# Mutating a nanobody against bacterial ATP synthase subunit delta

The target is bacterial ATP synthase subunit delta, possibly just one domain of it: MSTLRASNRYAKALLDLARERQALDVIKSNCDSLLSVLKESRDFRVFLKSPVIKPEQKLKTLENVFAAQLDPLMNLFLSLLVKHGREAHLEDVLEKYTSLYLAEKKVVRARVASASILNPEQVNQLLDLLKSPETSDVQLEQVVDENLIGGFVLRVEDRQIDASVSSALSKLEREFDKNLYIADF

The starting nanobody, numbered sequentially rather than by an antibody scheme, is: QVQLVETGGGLVQPGGSLRLSCTASGYGLLGFFLNWVRQAPGKGLEWLSGISGIIDTTYYVDSVKGRFTISRDNAKNTLYLQMNSLQPDDTAVYFCARSHSARKIYDERAYWGQGTQVTVSS

Predicted structure:
């Protein structure tokens, strides 16, 4: 029970770091690879849980086996777990990261700034641009920014999109939704 | 899922040498116990050699010890079998296999390649 709560904190820290570095997806892929080894390699599980292998040897071994195939953030995180004596709980940490990752991806939060309040049709067009097969909900906040000359600035997960009113509305109806500043992270 | 692919088989004369390679897609070979197994014509599966996924401890059946060398390159995600002093009774299809522990190649969770033919003939 208490080790699960510590694993949750490490997983949240990894998620926050991965979000900050815009690496959520890469770290998720690394988690999948490591979880496969953890679930199907007894030697790896025994190695991680060994009380007799010194931390510096564990670090060297992890580097020798995985470093070339993992993102630098994941390598640093594995090193952190070993230094804090938490490497035996790696599976729990990675499973929790996966859960947090999936929750993060199912809700898209966005903010639109515009010179005047958007009408319902404009709002629906923006919502349609933000929808994807992997999105369970879209939360759109509207902000009026009188400093905008026209158009709107759409921010999705720390990215911004800017477009003029006349050009953007015309292109939105025909081609806009596939090639814009709305990034599929 | 994981696909294992063996290469390097072929025809060789008695006393010759071959080097087999095994590569993987997907999750790779890293951290797993890896094995070489062969099947001679009309015979059952024979485990030959294994290597630990973590510490690189190597294991051999007595009949190939000294002639065959198992190794791995983690940066290339590749398993090797160097075979020297080949004899006609080494003729077989050679498989690489990934298992969760030593000697567990018959476990339903083991992954196998398609195999590569090695023929030793005068």
């Amino acid at each position: 029970m208490s080790t699960l709560r510590a694993s949750n904190r490490y997983a949240k820290a990894l998620l926050d770091l991965a979000r900050e570095r815009q690496a959520l997806d890469v770290i998720k892929s690394n988690c999948d690879s490591l979880l496969s080894v953890l679930k199907e390699s007894r030697d790896f599980r025994v190695f991680l849980k060994s009380p007799v292998i010194k931390p510096e040897q564990k670090l060297k071994t992890l580097e020798n086996v995985f470093a070339a195939q993992l993102d630098p953030l994941m390598n640093l995180f594995l090193s952190l777990l070993v230094k804090h004596g938490r490497e035996a709980h790696l599976e729990d940490v990675l499973e929790k990261y996966t859960s947090l990752y999936l929750a993060e991806k199912k809700v898209v939060r966005a903010r639109v700034a515009s010179a005047s309040i958007l009408n319902p049709e404009q709002v629906n067009q923006l919502l349609d641009l933000l929808k994807s097969p992997e999105t369970s909900d879209v939360q759109l906040e509207q902000v009026v920014d009188e400093n905008l000359i026209g158009g709107f600035v759409l921010r999705v997960e720390d990215r911004q999109i800017d477009a003029s009113v006349s050009s953007a509305l015309s292109k939105l109806e025909r081609e806009f939704d596939k090639n814009l500043y709305i990034a599929d992270f | 899922q994981v696909q294992l692919v063996e290469t390097g088989g072929g025809l060789v004369q008695p006393g010759g040498s071959l080097r087999l390679s095994c590569t993987a897609s997907g999750y790779g070979l890293l951290g797993f116990f890896l094995n070489w197994v062969r099947q001679a014509p009309g015979k059952g599966l024979e485990w030959l050699s294994g290597i630990s996924g973590i510490i690189d401890t190597t294991y051999y059946v007595d009949s190939v010890k000294g002639r065959f060398t198992i190794s791995r390159d983690n940066a290339k995600n590749t398993l090797y079998l160097q075979m020297n002093s080949l004899q006609p009774d080494d003729t077989a299809v050679y498989f690489c296999a990934r298992s969760h522990s030593a000697r567990k190649i018959y476990d339903e969770r083991a992954y196998w390649g398609q195999g590569t033919q090695v023929t030793v003939s005068s």

Every structure and outcome here is a computed prediction, with no binding measurements behind it.

1. The binder's G31, in the CDR1 loop, makes a backbone hydrogen bond to target S41. Does G31L weaken the interaction? Yes, the predicted interaction is far weaker. The variant has no reliable pose, perhaps because leucine needs more room than this arrangement of the interface allows.

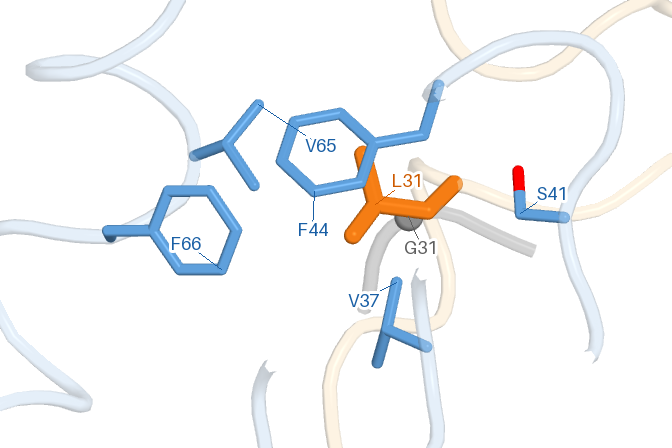
G31L with target V37, S41, F44, V65 and F66, showing the old side chain in gray, the new one in orange and target residues in blue. Throughout, dashed lines are the polar contacts of just the one model drawn; a bond that most other predictions lack is treated as absent in the text.

2. The binder's L30 rests against target F66 and Q69, G31 bonds to target S41, and S101 in CDR3 lies against target R42. What would you expect from L30Q, G31L and S101R? Expect much weaker binding. No clear pose emerges, and G31L alone could account for the loss.

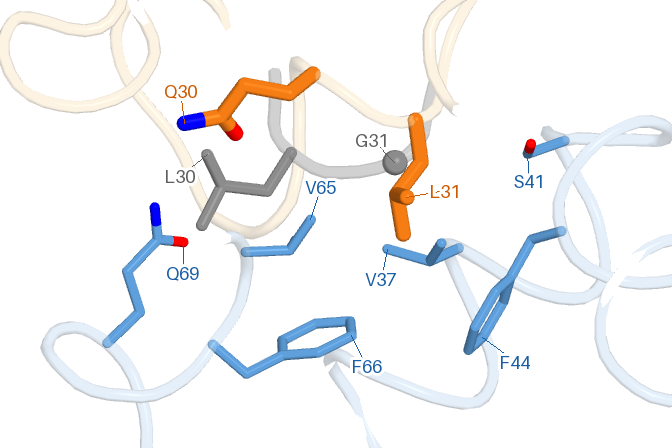
G31L and L30Q with target V37, S41, F44, V65, F66 and Q69.

3. G28 in CDR1 has no stable contact with the target, while G31 has its bond to target S41. Would dropping the pair G28I and G31L from the panel mean missing a better binder? No, predicted binding declines steeply. The pose is uncertain, and the added isoleucine evidently does not offset G31L.

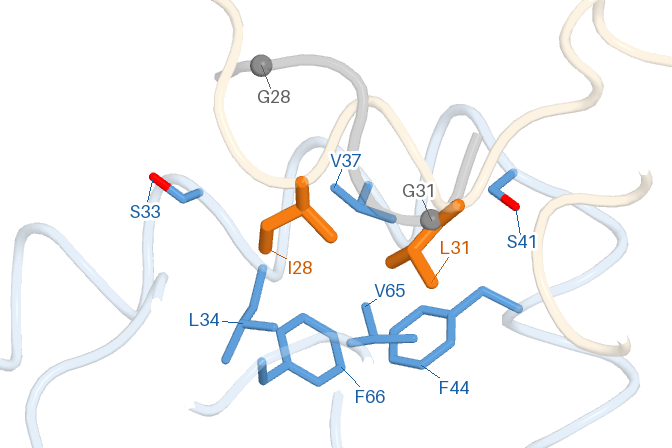
G31L and G28I with target S33, L34, V37, S41, F44, V65 and F66.

4. The binder's G31 and S101 meet target S41 and R42 respectively, while R103 in CDR3 has no regular partner. Do G31L, S101R and R103G weaken the interaction? Yes, it is modelled as far weaker, with no dependable pose. Moving a positive charge along CDR3 seems to leave the trouble at position 31 unresolved.

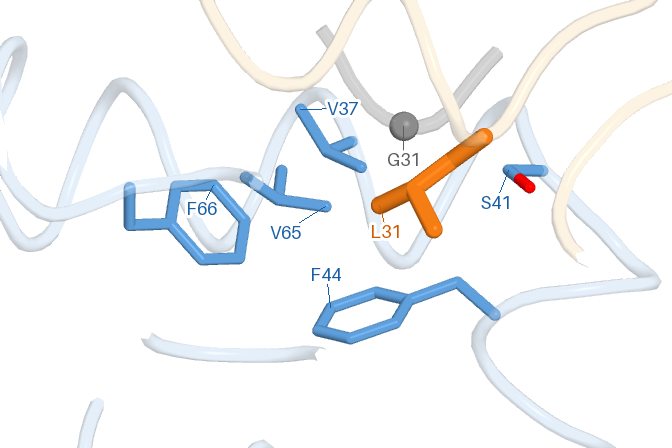
G31L with target V37, S41, F44, V65 and F66.

5. F32 in CDR1 sits against target V37, E40 and S41, and S52 in CDR2 grazes target D43. What should happen with F32N and S52Y? Expect binding to fall sharply. The binder cannot be placed with confidence. Losing the broad phenylalanine ring or crowding in a tyrosine could each be responsible.

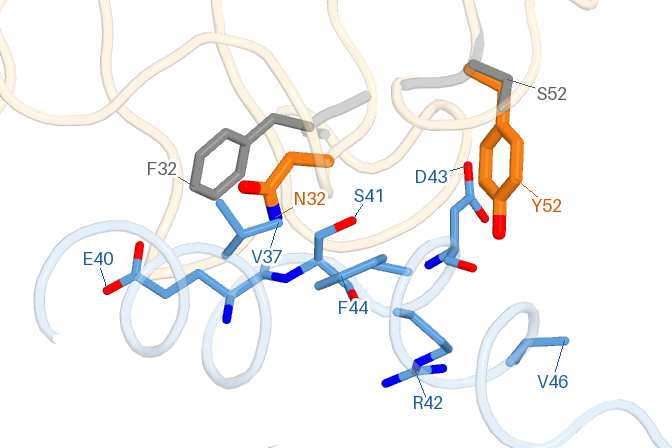
F32N and S52Y, laid onto the earlier design's pose, with target V37, E40 through F44, and V46.

6. The binder's L30 contacts target F66 and Q69, its F32 covers target V37, E40 and S41, and its S101 meets target R42. Would skipping the variant with L30G, F32P and S101R mean missing a better binder? No, predicted binding declines. The pose is unresolved, possibly because CDR1 gives up two large hydrophobic side chains and proline constrains its backbone.

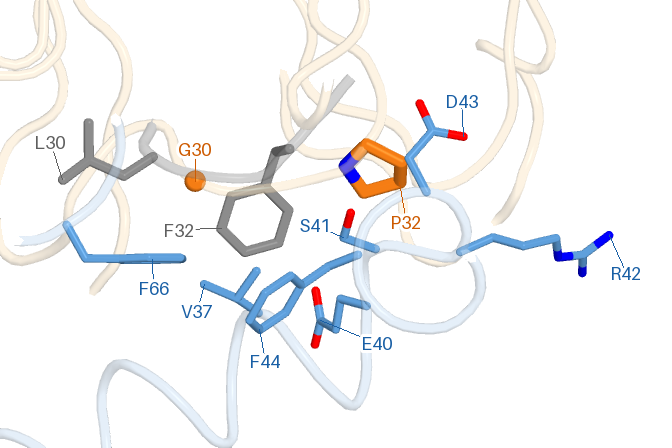
F32P and L30G, laid onto the earlier design's pose, with target V37, E40 through F44, and F66.

7. Y27 in CDR1 leans on target S33. In CDR3, R98 forms a salt bridge with target E40, and H100 lies against target R42, their backbones hydrogen-bonded. Do Y27R, R98S and H100E weaken the interaction? Yes, the prediction is far worse, and no firm pose remains. Removing a positive charge and adding a negative one near target E40 is a plausible cause.

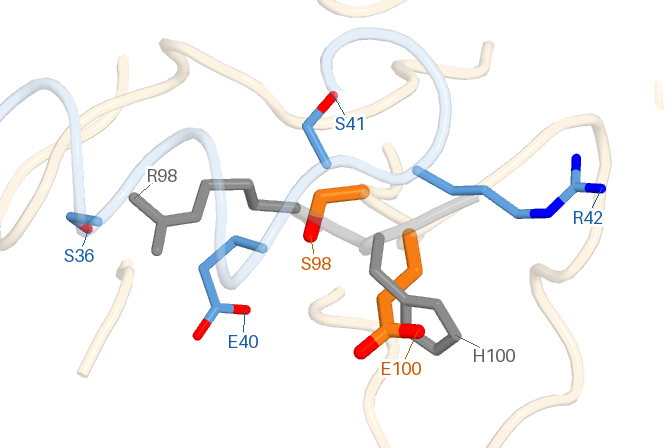
H100E and R98S with target S36, E40, S41 and R42.

8. The binder's L30 touches target F66 and Q69, while G53 in CDR2 brushes target D43 and V65. What would you expect from L30Y and G53F? Expect far weaker binding. There is no trustworthy pose to inspect, but the aromatic rings may be too bulky for these spots.

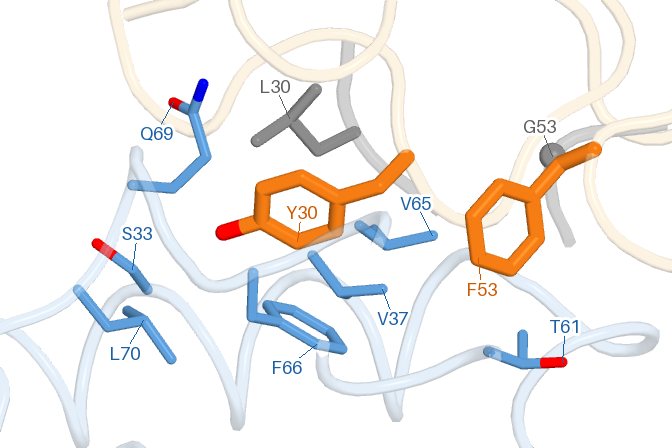
L30Y and G53F with target S33, V37, T61, V65, F66, Q69 and L70.

9. The binder's S52 only just reaches target D43. Would leaving out S52T mean missing a better binder? No, predicted binding drops a long way, and the pose becomes uncertain. Threonine adds only a methyl group, and the contacts do not explain so large an effect.

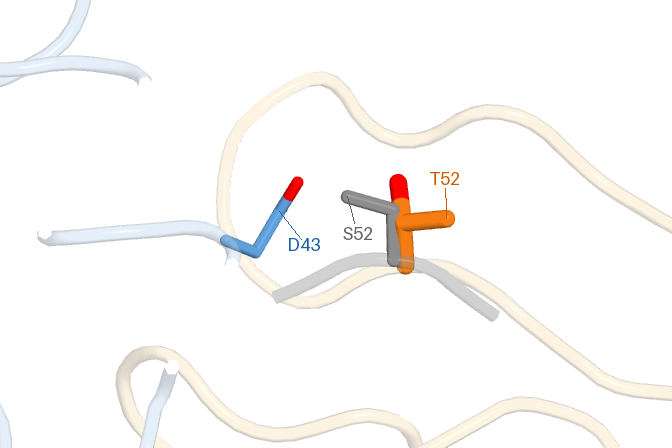
S52T with target D43.

10. The binder's L30 rests on target F66 and Q69, while F33 in CDR1 and S52 both skim target D43. Do L30Q, F33T and S52T weaken the interaction? No, the predicted interaction tightens, making this the best design so far. Q30 lies against target V65 and Q69, T33 has no lasting contact, and T52 still grazes target D43. Elsewhere, binder I54 gains target F66, F32 leaves target S41, and the backbone bonds from binder A75 to target Q69 and binder H100 to target R42 disappear. Since S52T alone does badly, its companions apparently compensate, though the contacts do not show how.

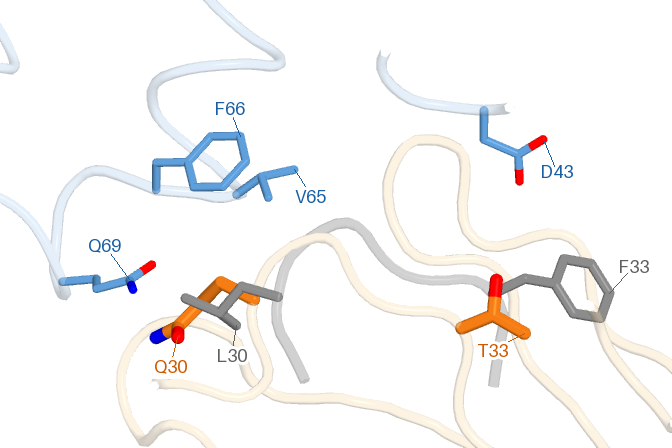
L30Q and F33T with target D43, V65, F66 and Q69.

11. In this design, G31 bonds to target S41, I54 in CDR2 sits among target D43, F44, F47 and F66, and H100 touches target E40. What should G31L, I54L and H100Q do? Expect stronger binding, and all three mutations carry forward. The pose shifts. L31 keeps the backbone bond and nestles against target V37 and V65, L54 meets target F44, F47 and T61, and Q100 lies along target R42, hydrogen-bonding to the backbone there and at E40. Binder T33 now bonds to target D43, F32 trades target S36 and V37 for S41, and Q30 loses target Q69. G31L is costly in the starting design, so the altered neighbors and pose may be what lets leucine fit this hydrophobic patch.

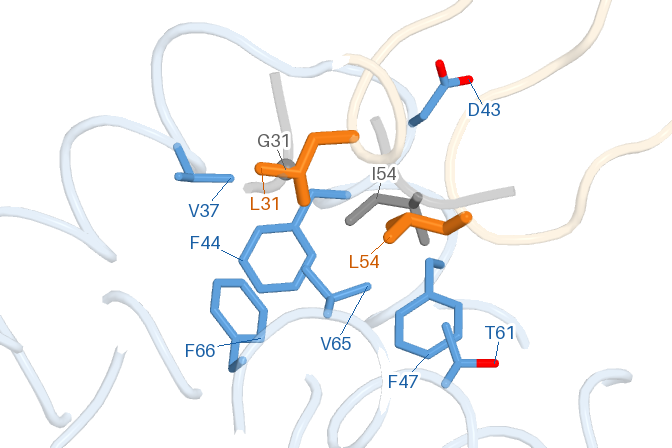
I54L and G31L with target V37, D43, F44, F47, T61, V65 and F66.

12. In CDR3, S101 now makes only glancing contact with target R42, and A102 has no consistent partner. Would dropping S101E with A102P mean missing a better binder? Yes, the pair is predicted to bind better and joins the best design so far. E101 presses against target R42 and forms a salt bridge with it, while P102 makes no stable contact. Charge pairing is a likely reason, but proline could also help by stiffening the loop.

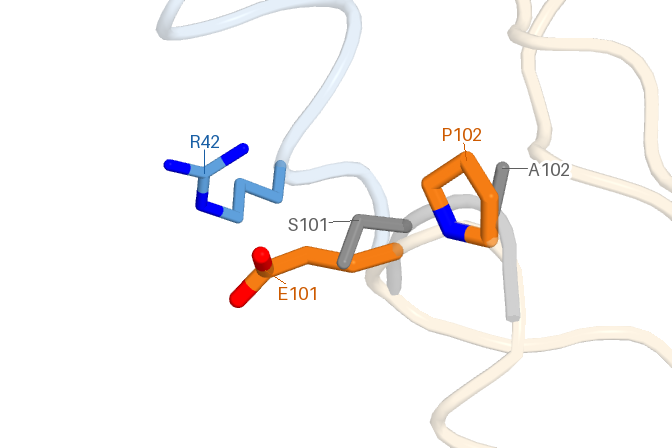
S101E and A102P with target R42.

13. The binder's Y27 now has no steady partner, L31 contacts target V37, V65 and S41, and the backbone of G53 bonds to target D43. Do Y27Q, L31W and G53Y weaken the interaction? Yes, computed binding is far weaker. No convincing pose appears, suggesting that one or both large rings overfill a close fit.

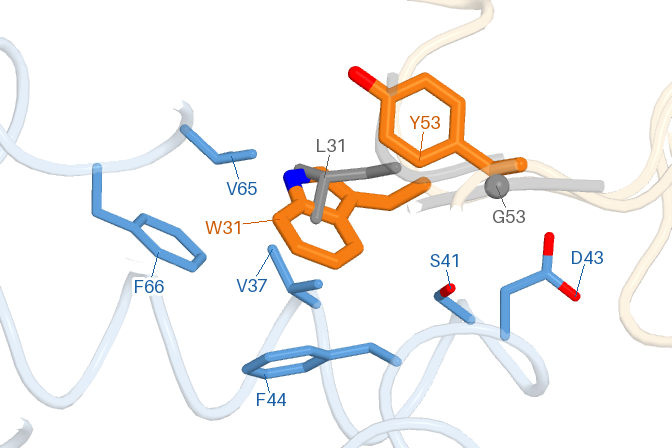
L31W and G53Y with target V37, S41, D43, F44, V65 and F66.

14. The binder's L31 rests on target V37 and V65, F32 covers target E40 and S41, and Q100 bonds to the target backbone at E40 and R42. What would you expect from L31M, F32R and Q100F? Expect much weaker binding, with the pose in doubt. Phenylalanine cannot make glutamine's side-chain hydrogen bonds, which may matter, although the CDR1 mutations could share the blame.

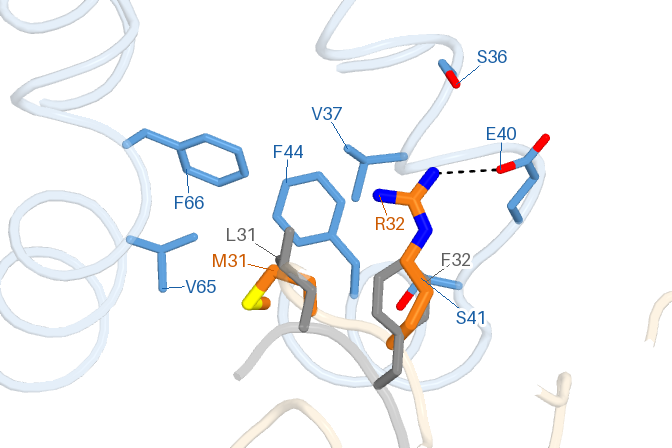
L31M and F32R with target S36, V37, E40, S41, F44, V65 and F66.

15. The binder's T33 bonds to target D43 through both backbone and side chain, L54 touches target F44, F47 and T61, and R98 just brushes target E40. Would omitting the variant with T33A, L54V and R98G mean missing a better binder? No, predicted binding falls heavily, and no reliable pose is found. Alanine lacks threonine's hydroxyl and valine has less reach than leucine, so both polar and hydrophobic contacts may suffer.

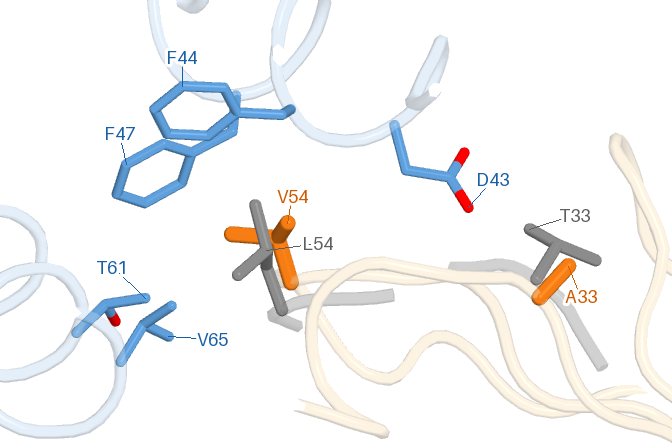
L54V and T33A with target D43, F44, F47, T61 and V65.

16. The binder's Y27 lacks a stable contact, T33 bonds to target D43, and Q100 bonds to target E40 and R42. Do Y27R, T33V and Q100R weaken the interaction? Yes, it is predicted to be far weaker. In a shifted pose, R27 grazes target A68 and Q69, V33 has no regular partner, and R100 forms a salt bridge with target E40. Binder T52 and L54 pick up bonds to target D43, but L31 loses its bond to target S41 and F32 leaves target E40 and S41. The new contacts apparently cannot replace the network they displace.

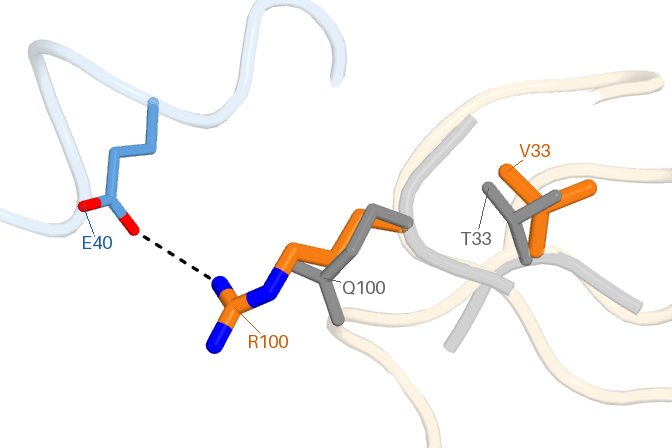
Q100R and T33V with target E40, the old binder laid onto the new pose.

17. The binder's F32 lies over target E40 and S41, and its L54 against target F44, F47 and T61. What should follow from F32K and L54T? Expect a large loss of binding. The pose is unclear. Threonine is probably too short and polar for the target's aromatic patch, and lysine may be a poor substitute for a flat ring, even beside a glutamate.

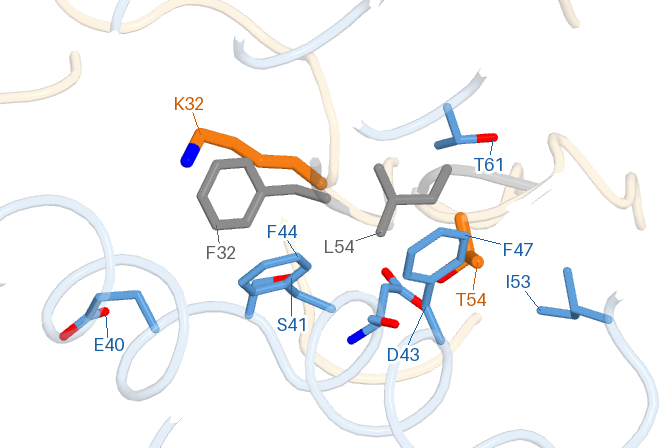
L54T and F32K, laid onto the earlier design's pose, with target E40, S41, D43, F44, F47, I53 and T61.

18. G28 in CDR1 still makes no lasting contact with the target. Would dropping G28I mean missing a better binder? Yes, it is predicted to bind better, and the mutation is kept. I28 settles against target Q69, probably adding contact surface that glycine cannot supply. Its earlier poor showing may well reflect its pairing with G31L in the starting design.

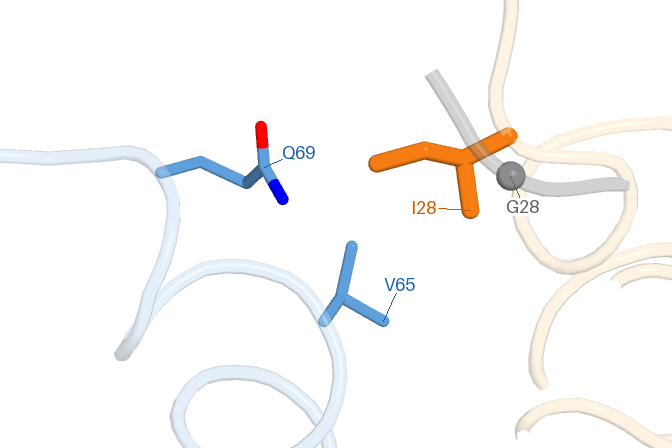
G28I with target V65 and Q69.

The best design overall carries G28I, L30Q, G31L, F33T, S52T, I54L, H100Q, S101E and A102P. It has a confidently modelled interface and is predicted to bind far better than the start: QVQLVETGGGLVQPGGSLRLSCTASGYILQLFTLNWVRQAPGKGLEWLSGITGLIDTTYYVDSVKGRFTISRDNAKNTLYLQMNSLQPDDTAVYFCARSQEPRKIYDERAYWGQGTQVTVSS

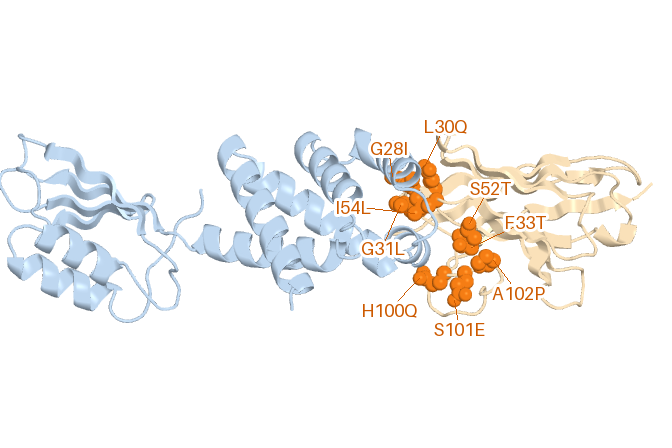
The whole final complex, with the target in pale blue, the binder in pale orange and side chains that differ from the start as orange spheres.

For this target, the predictions favor medium-sized hydrophobic side chains against its helices: binder L31 on target V37 and V65, L54 on target F44, F47 and T61, and I28 on target Q69. Around them, binder Q30 meets target V65, F32 covers target E40 and S41, and I55 touches target I53.

Along the target's polar stretch from E40 to D43, they favor hydrogen bonds and opposite charges. Binder T33 and the G53 backbone bond to target D43, the L31 backbone to target S41, and Q100 to the target backbone. Binder R98 and E101 pair with target E40 and R42 respectively.

The predictions disfavor variants with large rings at binder positions 31 or 53, replacements for F32, shorter side chains at 54, or the loss of T33 or R98. Those mutations come in groups, so their individual costs are uncertain. Context matters too: G31L and S52T each sharply reduce predicted binding on their own in the starting design, yet both belong to the best one.